A tryptophan, set in a short helix beside a proline, is the landmark of the site we are looking at. It belongs to our target, a glyoxalase from the Terrabacteria group, and facing it is a 63-residue minibinder. Nothing here is measured in an experiment: structures and binding effects alike are computational predictions.

Here is the target: MPLRRREFLAMVDSRPVFDQINLVVRDMRAMVEFYERLGVEIAPTIAPWDRHHRTIAAAEGIDFDLDSTAFATQWNQGWPRGQTGPVLGFRLDSAEAVDATYDDLTSAGYVGQQPPYDGFMGARYAVVADPEGNSVGLMSPRDPALSTIPQPPDDEAN

And here is the starting binder: MDEELIELYMKSQQDVRYYSTKEELIESIEEIEDFLENNDLSPKEKRALQYLINALRKKLKKR

Predicted starting complex, target first:
Amino acid sequence: MPLRRREFLAMVDSRPVFDQINLVVRDMRAMVEFYERLGVEIAPTIAPWDRHHRTIAAAEGIDFDLDSTAFATQWNQGWPRGQTGPVLGFRLDSAEAVDATYDDLTSAGYVGQQPPYDGFMGARYAVVADPEGNSVGLMSPRDPALSTIPQPPDDEAN
Amino acid sequence: MDEELIELYMKSQQDVRYYSTKEELIESIEEIEDFLENNDLSPKEKRALQYLINALRKKLKKR
Repeated sequence: MPLRRREFLAMVDSRPVFDQINLVVRDMRAMVEFYERLGVEIAPTIAPWDRHHRTIAAAEGIDFDLDSTAFATQWNQGWPRGQTGPVLGFRLDSAEAVDATYDDLTSAGYVGQQPPYDGFMGARYAVVADPEGNSVGLMSPRDPALSTIPQPPDDEAN
Repeated sequence: MDEELIELYMKSQQDVRYYSTKEELIESIEEIEDFLENNDLSPKEKRALQYLINALRKKLKKR
């Protein structure tokens, strides 16, 4: 009997790696002010990205970004409207692993938010919700040759 | 011009953040330097682009 795809992946030493937090925020100015007062370095940026995507400088291997609610809907079509909070990001072994893991989780009854697609970062990306409703991002390794440049959200449309 | 700056910023941030060959880092730095020399930019815009050059140079040193 062939193993189920998830059981096969578990037999390979290729476990997902927690490496990213995208914190979705409603009031970017207030959030930036808080983290700056905490003493965290936030990379300087330009308009209109200053309202939609800020990168918190980190010395370790975890990416920590502040994303506007409008920008979050560009990479997560199922992001609940108006909601704020973290998306916990895990790096998987391959694009195929992203698709297989999303299919396995949604087949098991977990809620899908963003079906797998080729994201602007040059990586396969998907989002599921855990049983408590927290968003969990699944991302393949990046291929820079496949990266595209996202457009900032249209603020007036929101 | 604003659209060109927006695209340059995001491309350069990706080059800093995720990966780049030595040649790609050098090209990215040169592109930003050319943009700084050939465009009238606000102080905030200059600061953001100079930050990226500094980050790219640090990454290039590690290569």

Each round mutates the running best, and only improvements are carried forward.

We begin with I6V, in the binder's first helix, where isoleucine rests against the target's P48, W49 and P152. The mutation is predicted to be tolerated. Valine touches target I46 instead, perhaps trading one nonpolar contact for another, and the starting design stays.

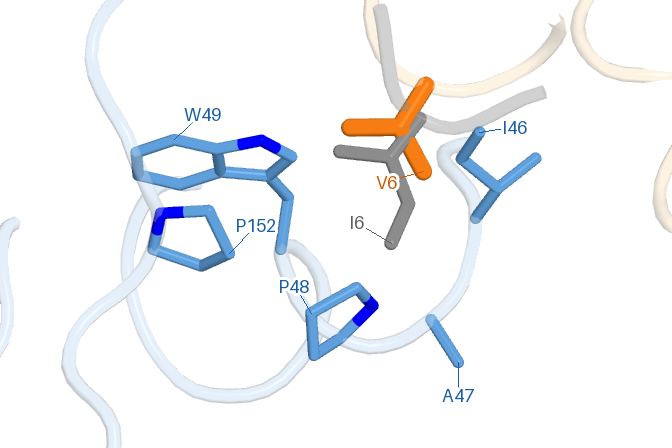
I6V beside target I46, P48, W49 and P152, with the old side chain gray, the new one orange and target residues blue. These views use one predicted model apiece and draw its polar contacts as dashes; only those that persist from model to model count as bonds in the text.

Next comes M10W. One turn along the helix, methionine lies against target W49, I149 and P150. This is predicted to be advantageous, and it joins the running best. Tryptophan keeps those partners and adds target H53, F71 and F120, so its broad ring probably fills an aromatic pocket more completely. Binder Y18 also gains a hydrogen bond to target D63.

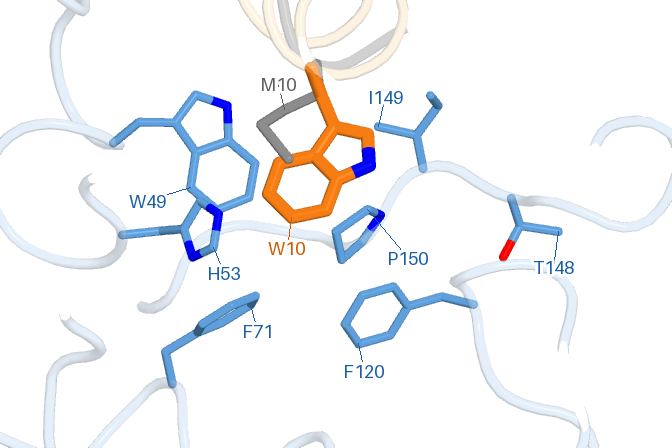
M10W among target W49, H53, F71, F120, I149 and P150.

K11A shortens the neighboring lysine, which only grazes target I149. The prediction is that it is tolerated, without gain. Alanine makes no lasting contact, suggesting the lysine contributes little.

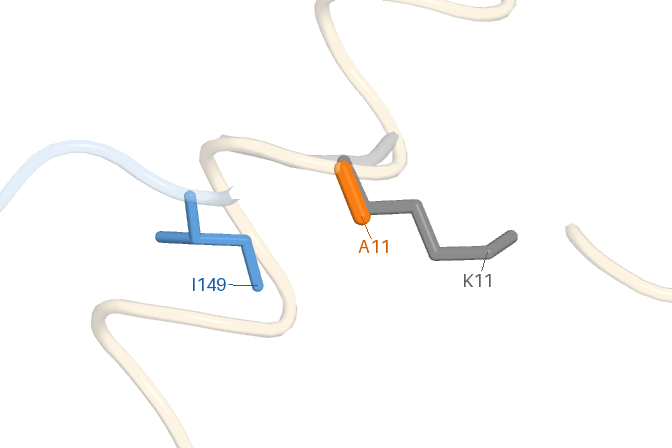
K11A beside target I149.

K62N sits near the end of the binder's third helix, where lysine has no regular partner on the target. It too is predicted to be tolerated. Asparagine is equally unengaged, which likely explains the indifference.

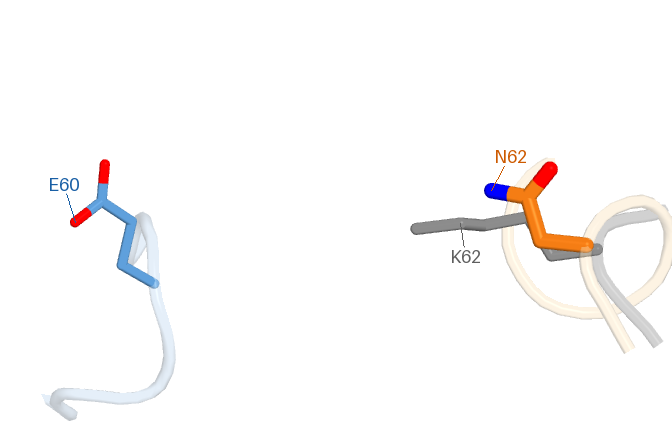
K62N with target E60.

Now take Y18Q, in the loop after the first helix. Tyrosine hydrogen-bonds to target D63 and leans on target R142. The swap is predicted to be tolerated and is left behind. Glutamine keeps only the R142 contact, so the hydrogen bond appears dispensable.

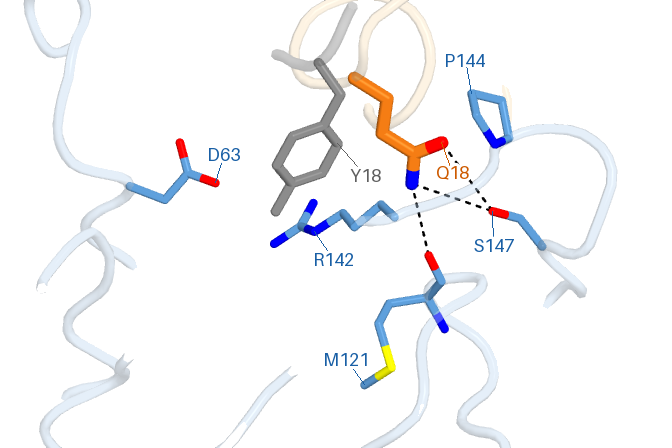
Y18Q near target D63 and R142.

What about Y18K, replacing that same tyrosine? This one is predicted to be damaging. Lysine, like glutamine, retains just target R142, so the contacts alone don't separate them. A plausible difference is the positive charge now placed beside an arginine.

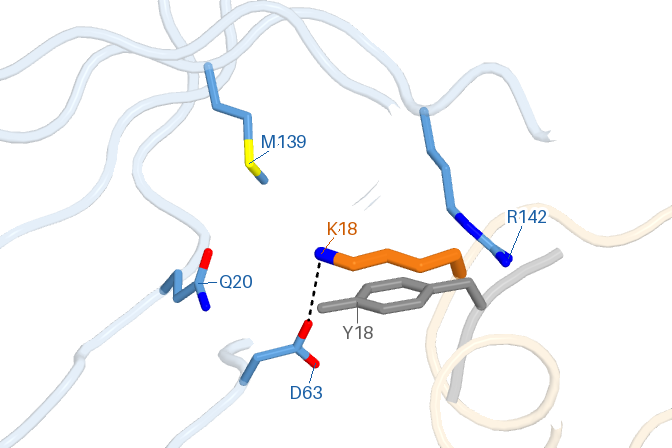
Y18K near target D63, M139 and R142.

The next round combines M1F, L5Q and Q13S. The terminal methionine has no settled contact, while in the first helix leucine touches target I46 and glutamine hydrogen-bonds to target T55. Together they are predicted to be severely damaging. Phenylalanine reaches I46, but binder Q5 hardly does, and serine loses T55. Lost nonpolar cover or the lost hydrogen bond could be responsible; we cannot single out one mutation.

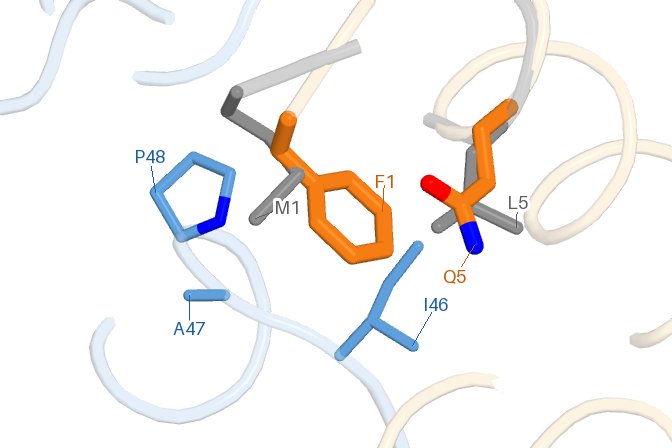
M1F and L5Q beside target I46, A47 and P48.

Y9K replaces a first-helix tyrosine that covers target T45 and I46 and hydrogen-bonds to the backbone of target P44. It is predicted to be damaging. Lysine touches and hydrogen-bonds to T45 but lets go of I46, and binder I6 loses target W49 and P152. A flexible, charged chain seems a poor substitute for the ring.

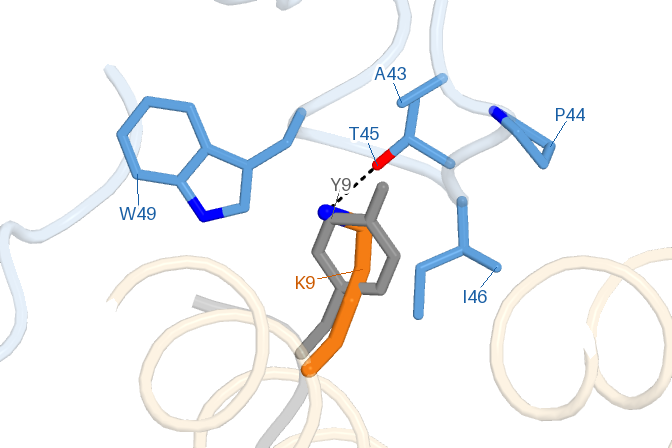
Y9K with target P44, T45, I46 and W49.

In the third helix, A55K lengthens an alanine with no stable target contact. The change is predicted to be tolerated, so the running best stands. Lysine forms a salt bridge with target E41, which binder Y51 now also engages. Exposed charge pairs may barely repay the cost of shedding water.

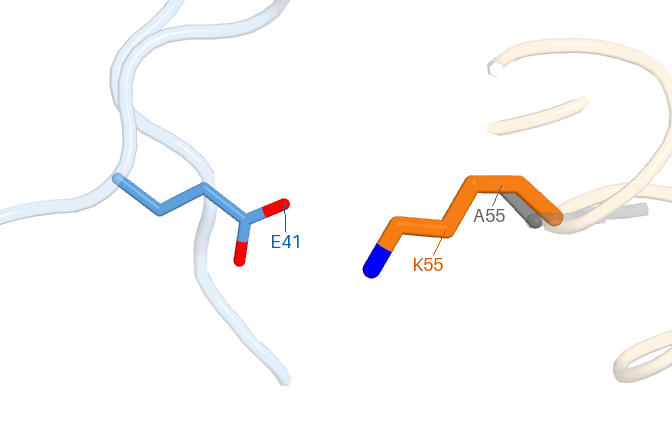
A55K opposite target E41.

One turn back, Y51E replaces a ring lying on target A43 and P44. This is predicted to be severely damaging. The binder can no longer be placed reliably, so we have no new contacts to read. Presumably a carboxylate cannot replace a ring on that nonpolar patch, and nearby target E41 may repel it.

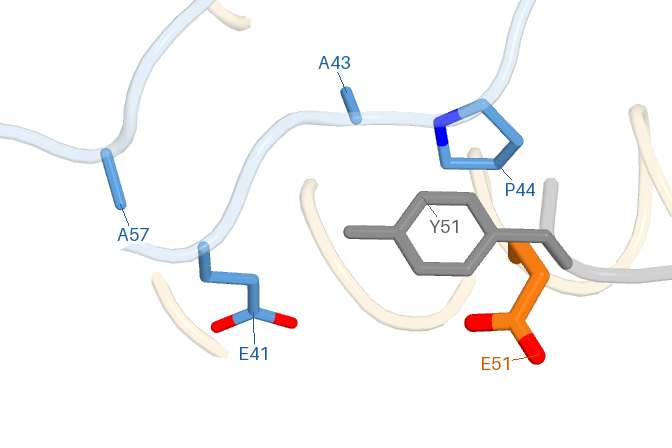
Y51E with target E41, A43, P44 and A57.

Now E3Q, E7N and Y9F arrive together in the first helix. Binder E3 has no steady partner, E7 touches target I149, and Y9 holds target P44, T45 and I46. The combination is predicted to be advantageous and becomes the running best. Both new amides hydrogen-bond to target Q151, while phenylalanine keeps T45 and I46 without the backbone bond. Elsewhere, binder Y51 gains target E41 and binder Q13 loses its bond to target T55. The new polar contacts may help, but the credit belongs to the set.

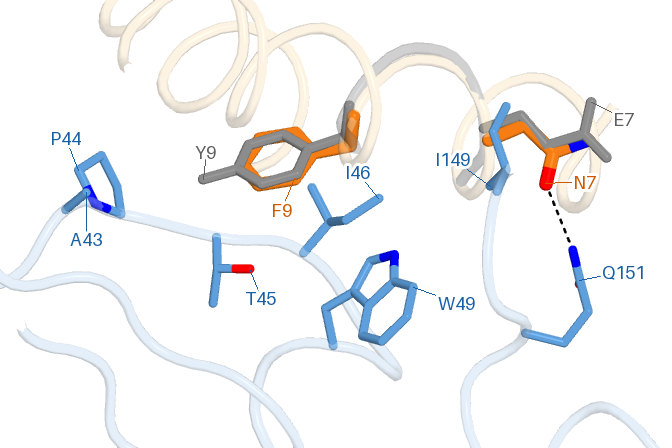
Y9F and E7N with target T45, I46, I149 and Q151.

R17Y changes the arginine at the end of the first helix, which forms salt bridges with target D63 and D65. The mutation is predicted to be damaging. Tyrosine settles on target A43 and T55 instead, probably too little compensation for leaving the acidic pair unanswered.

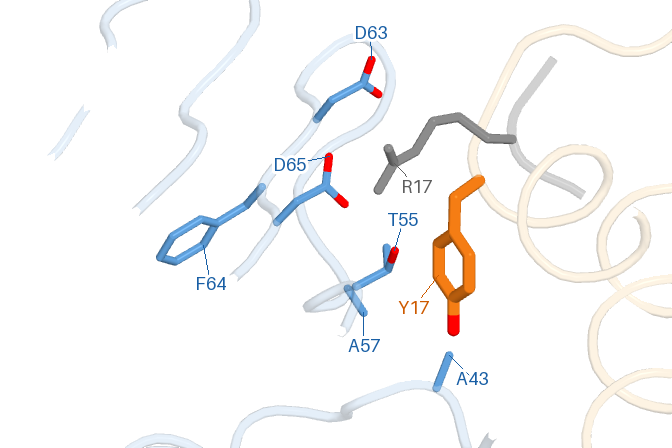
R17Y near target A43, T55, D63 and D65.

With A48F we enlarge a third-helix alanine that sits against target P44 and T45. It is predicted to be damaging, even though the ring adds target I46. Contacts shift along the first helix: some appear, but binder Q3 loses target Q151 and binder I6 loses target P48. The bulk may alter how the whole binder sits.

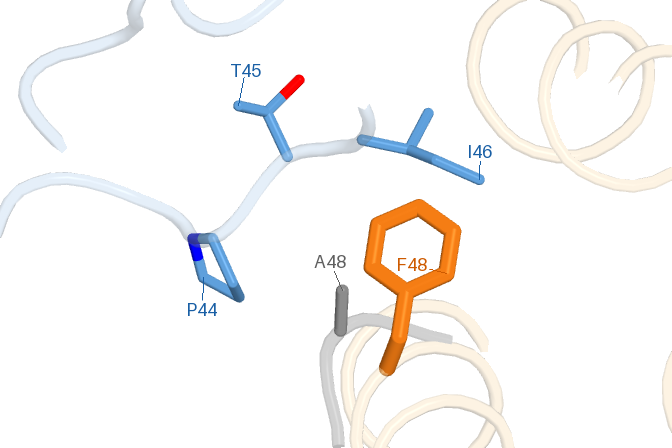
A48F against target P44, T45 and I46.

Then comes Q13D, where glutamine now only brushes target H53 and T55. This is also predicted to be damaging. Aspartate hydrogen-bonds to T55, so the contacts don't explain the result. One possibility is the cost of bringing negative charge toward the target's acidic strand.

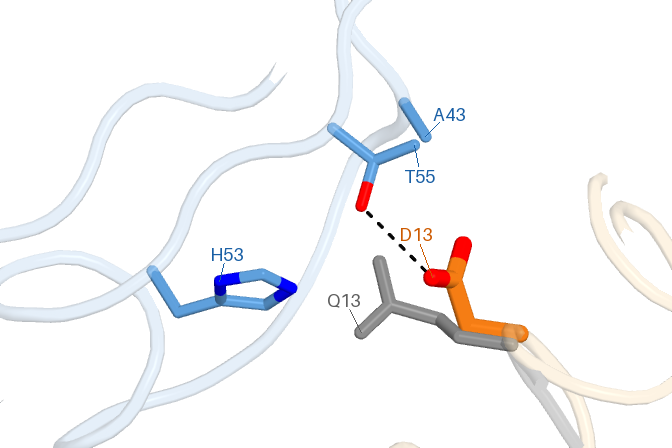
Q13D beside target A43, H53 and T55.

E45D shortens a third-helix glutamate that skims target I46. It is predicted to be advantageous, and we carry it forward. Aspartate rests on I46 and hydrogen-bonds to the backbone of target A47, while binder K44 gains a salt bridge with target D50. Some first-helix contacts lapse, including the bond from binder N7 to target Q151, but the shorter chain seems to seat the third helix better.

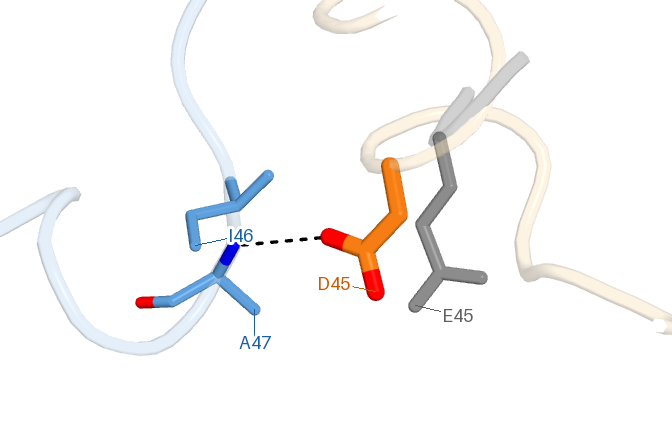
E45D beside target I46 and A47.

Q14I replaces a first-helix glutamine in glancing contact with target R142. It is predicted to be tolerated and is not kept. Isoleucine merely grazes target P144, suggesting a peripheral position.

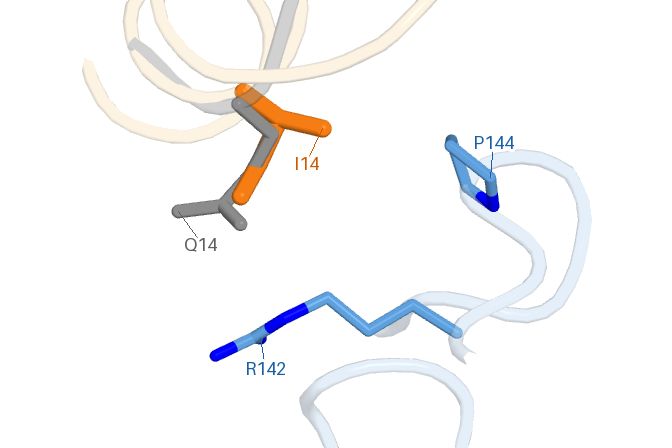
Q14I near target R142 and P144.

Now consider M1V, W10V and K62Y together. Methionine here touches target P48, tryptophan contacts target W49, H53, F120, I149 and P150, and lysine remains unengaged. The trio is predicted to be severely damaging. Neither binder V1 nor Y62 holds the target, and V10 loses H53 and F120. An underfilled pocket is the likeliest cause, consistent with M10W, though this round does not isolate it.

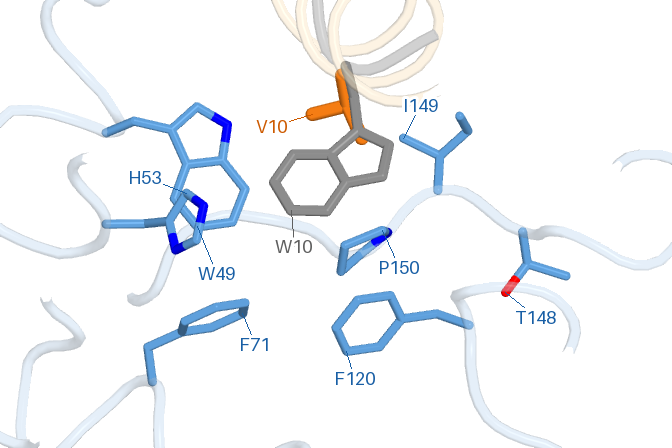
W10V among target W49, H53, F71, F120, I149 and P150.

The best design overall therefore carries E3Q, E7N, Y9F, M10W and E45D. Together these are predicted to be strongly advantageous over the start, with a confidently modelled interface.

Here is its sequence: MDQELINLFWKSQQDVRYYSTKEELIESIEEIEDFLENNDLSPKDKRALQYLINALRKKLKKR

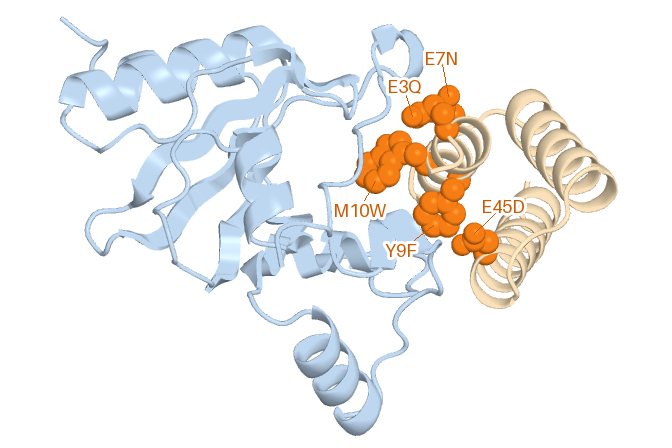
The final complex, with the target pale blue, the binder pale orange and side chains that differ from the start as orange spheres.

So what does this target want? The predictions favor a large aromatic at binder position 10, reaching the pocket around target W49, H53 and F120. They favor rings at binder positions 9 and 51, covering the target loop from A43 to I46, with no apparent need for a hydroxyl at 9. Binder position 48, against that same loop, does better small.

Around this core, they favor arginine at binder position 17 for target D63 and D65, and a short aspartate at 45 for the backbone of target A47. Neutral amides at binder positions 3 and 7 and leucine at 5 have support only from combined mutations.

What they discourage on the binder is lysine at 9 or 18, an acid at 13 or 51, bulk at 48 and, probably, a small side chain at 10. And an extra hydrogen bond or salt bridge does not by itself promise better predicted binding: look at what surrounds it, and at what the rest of the interface gives up.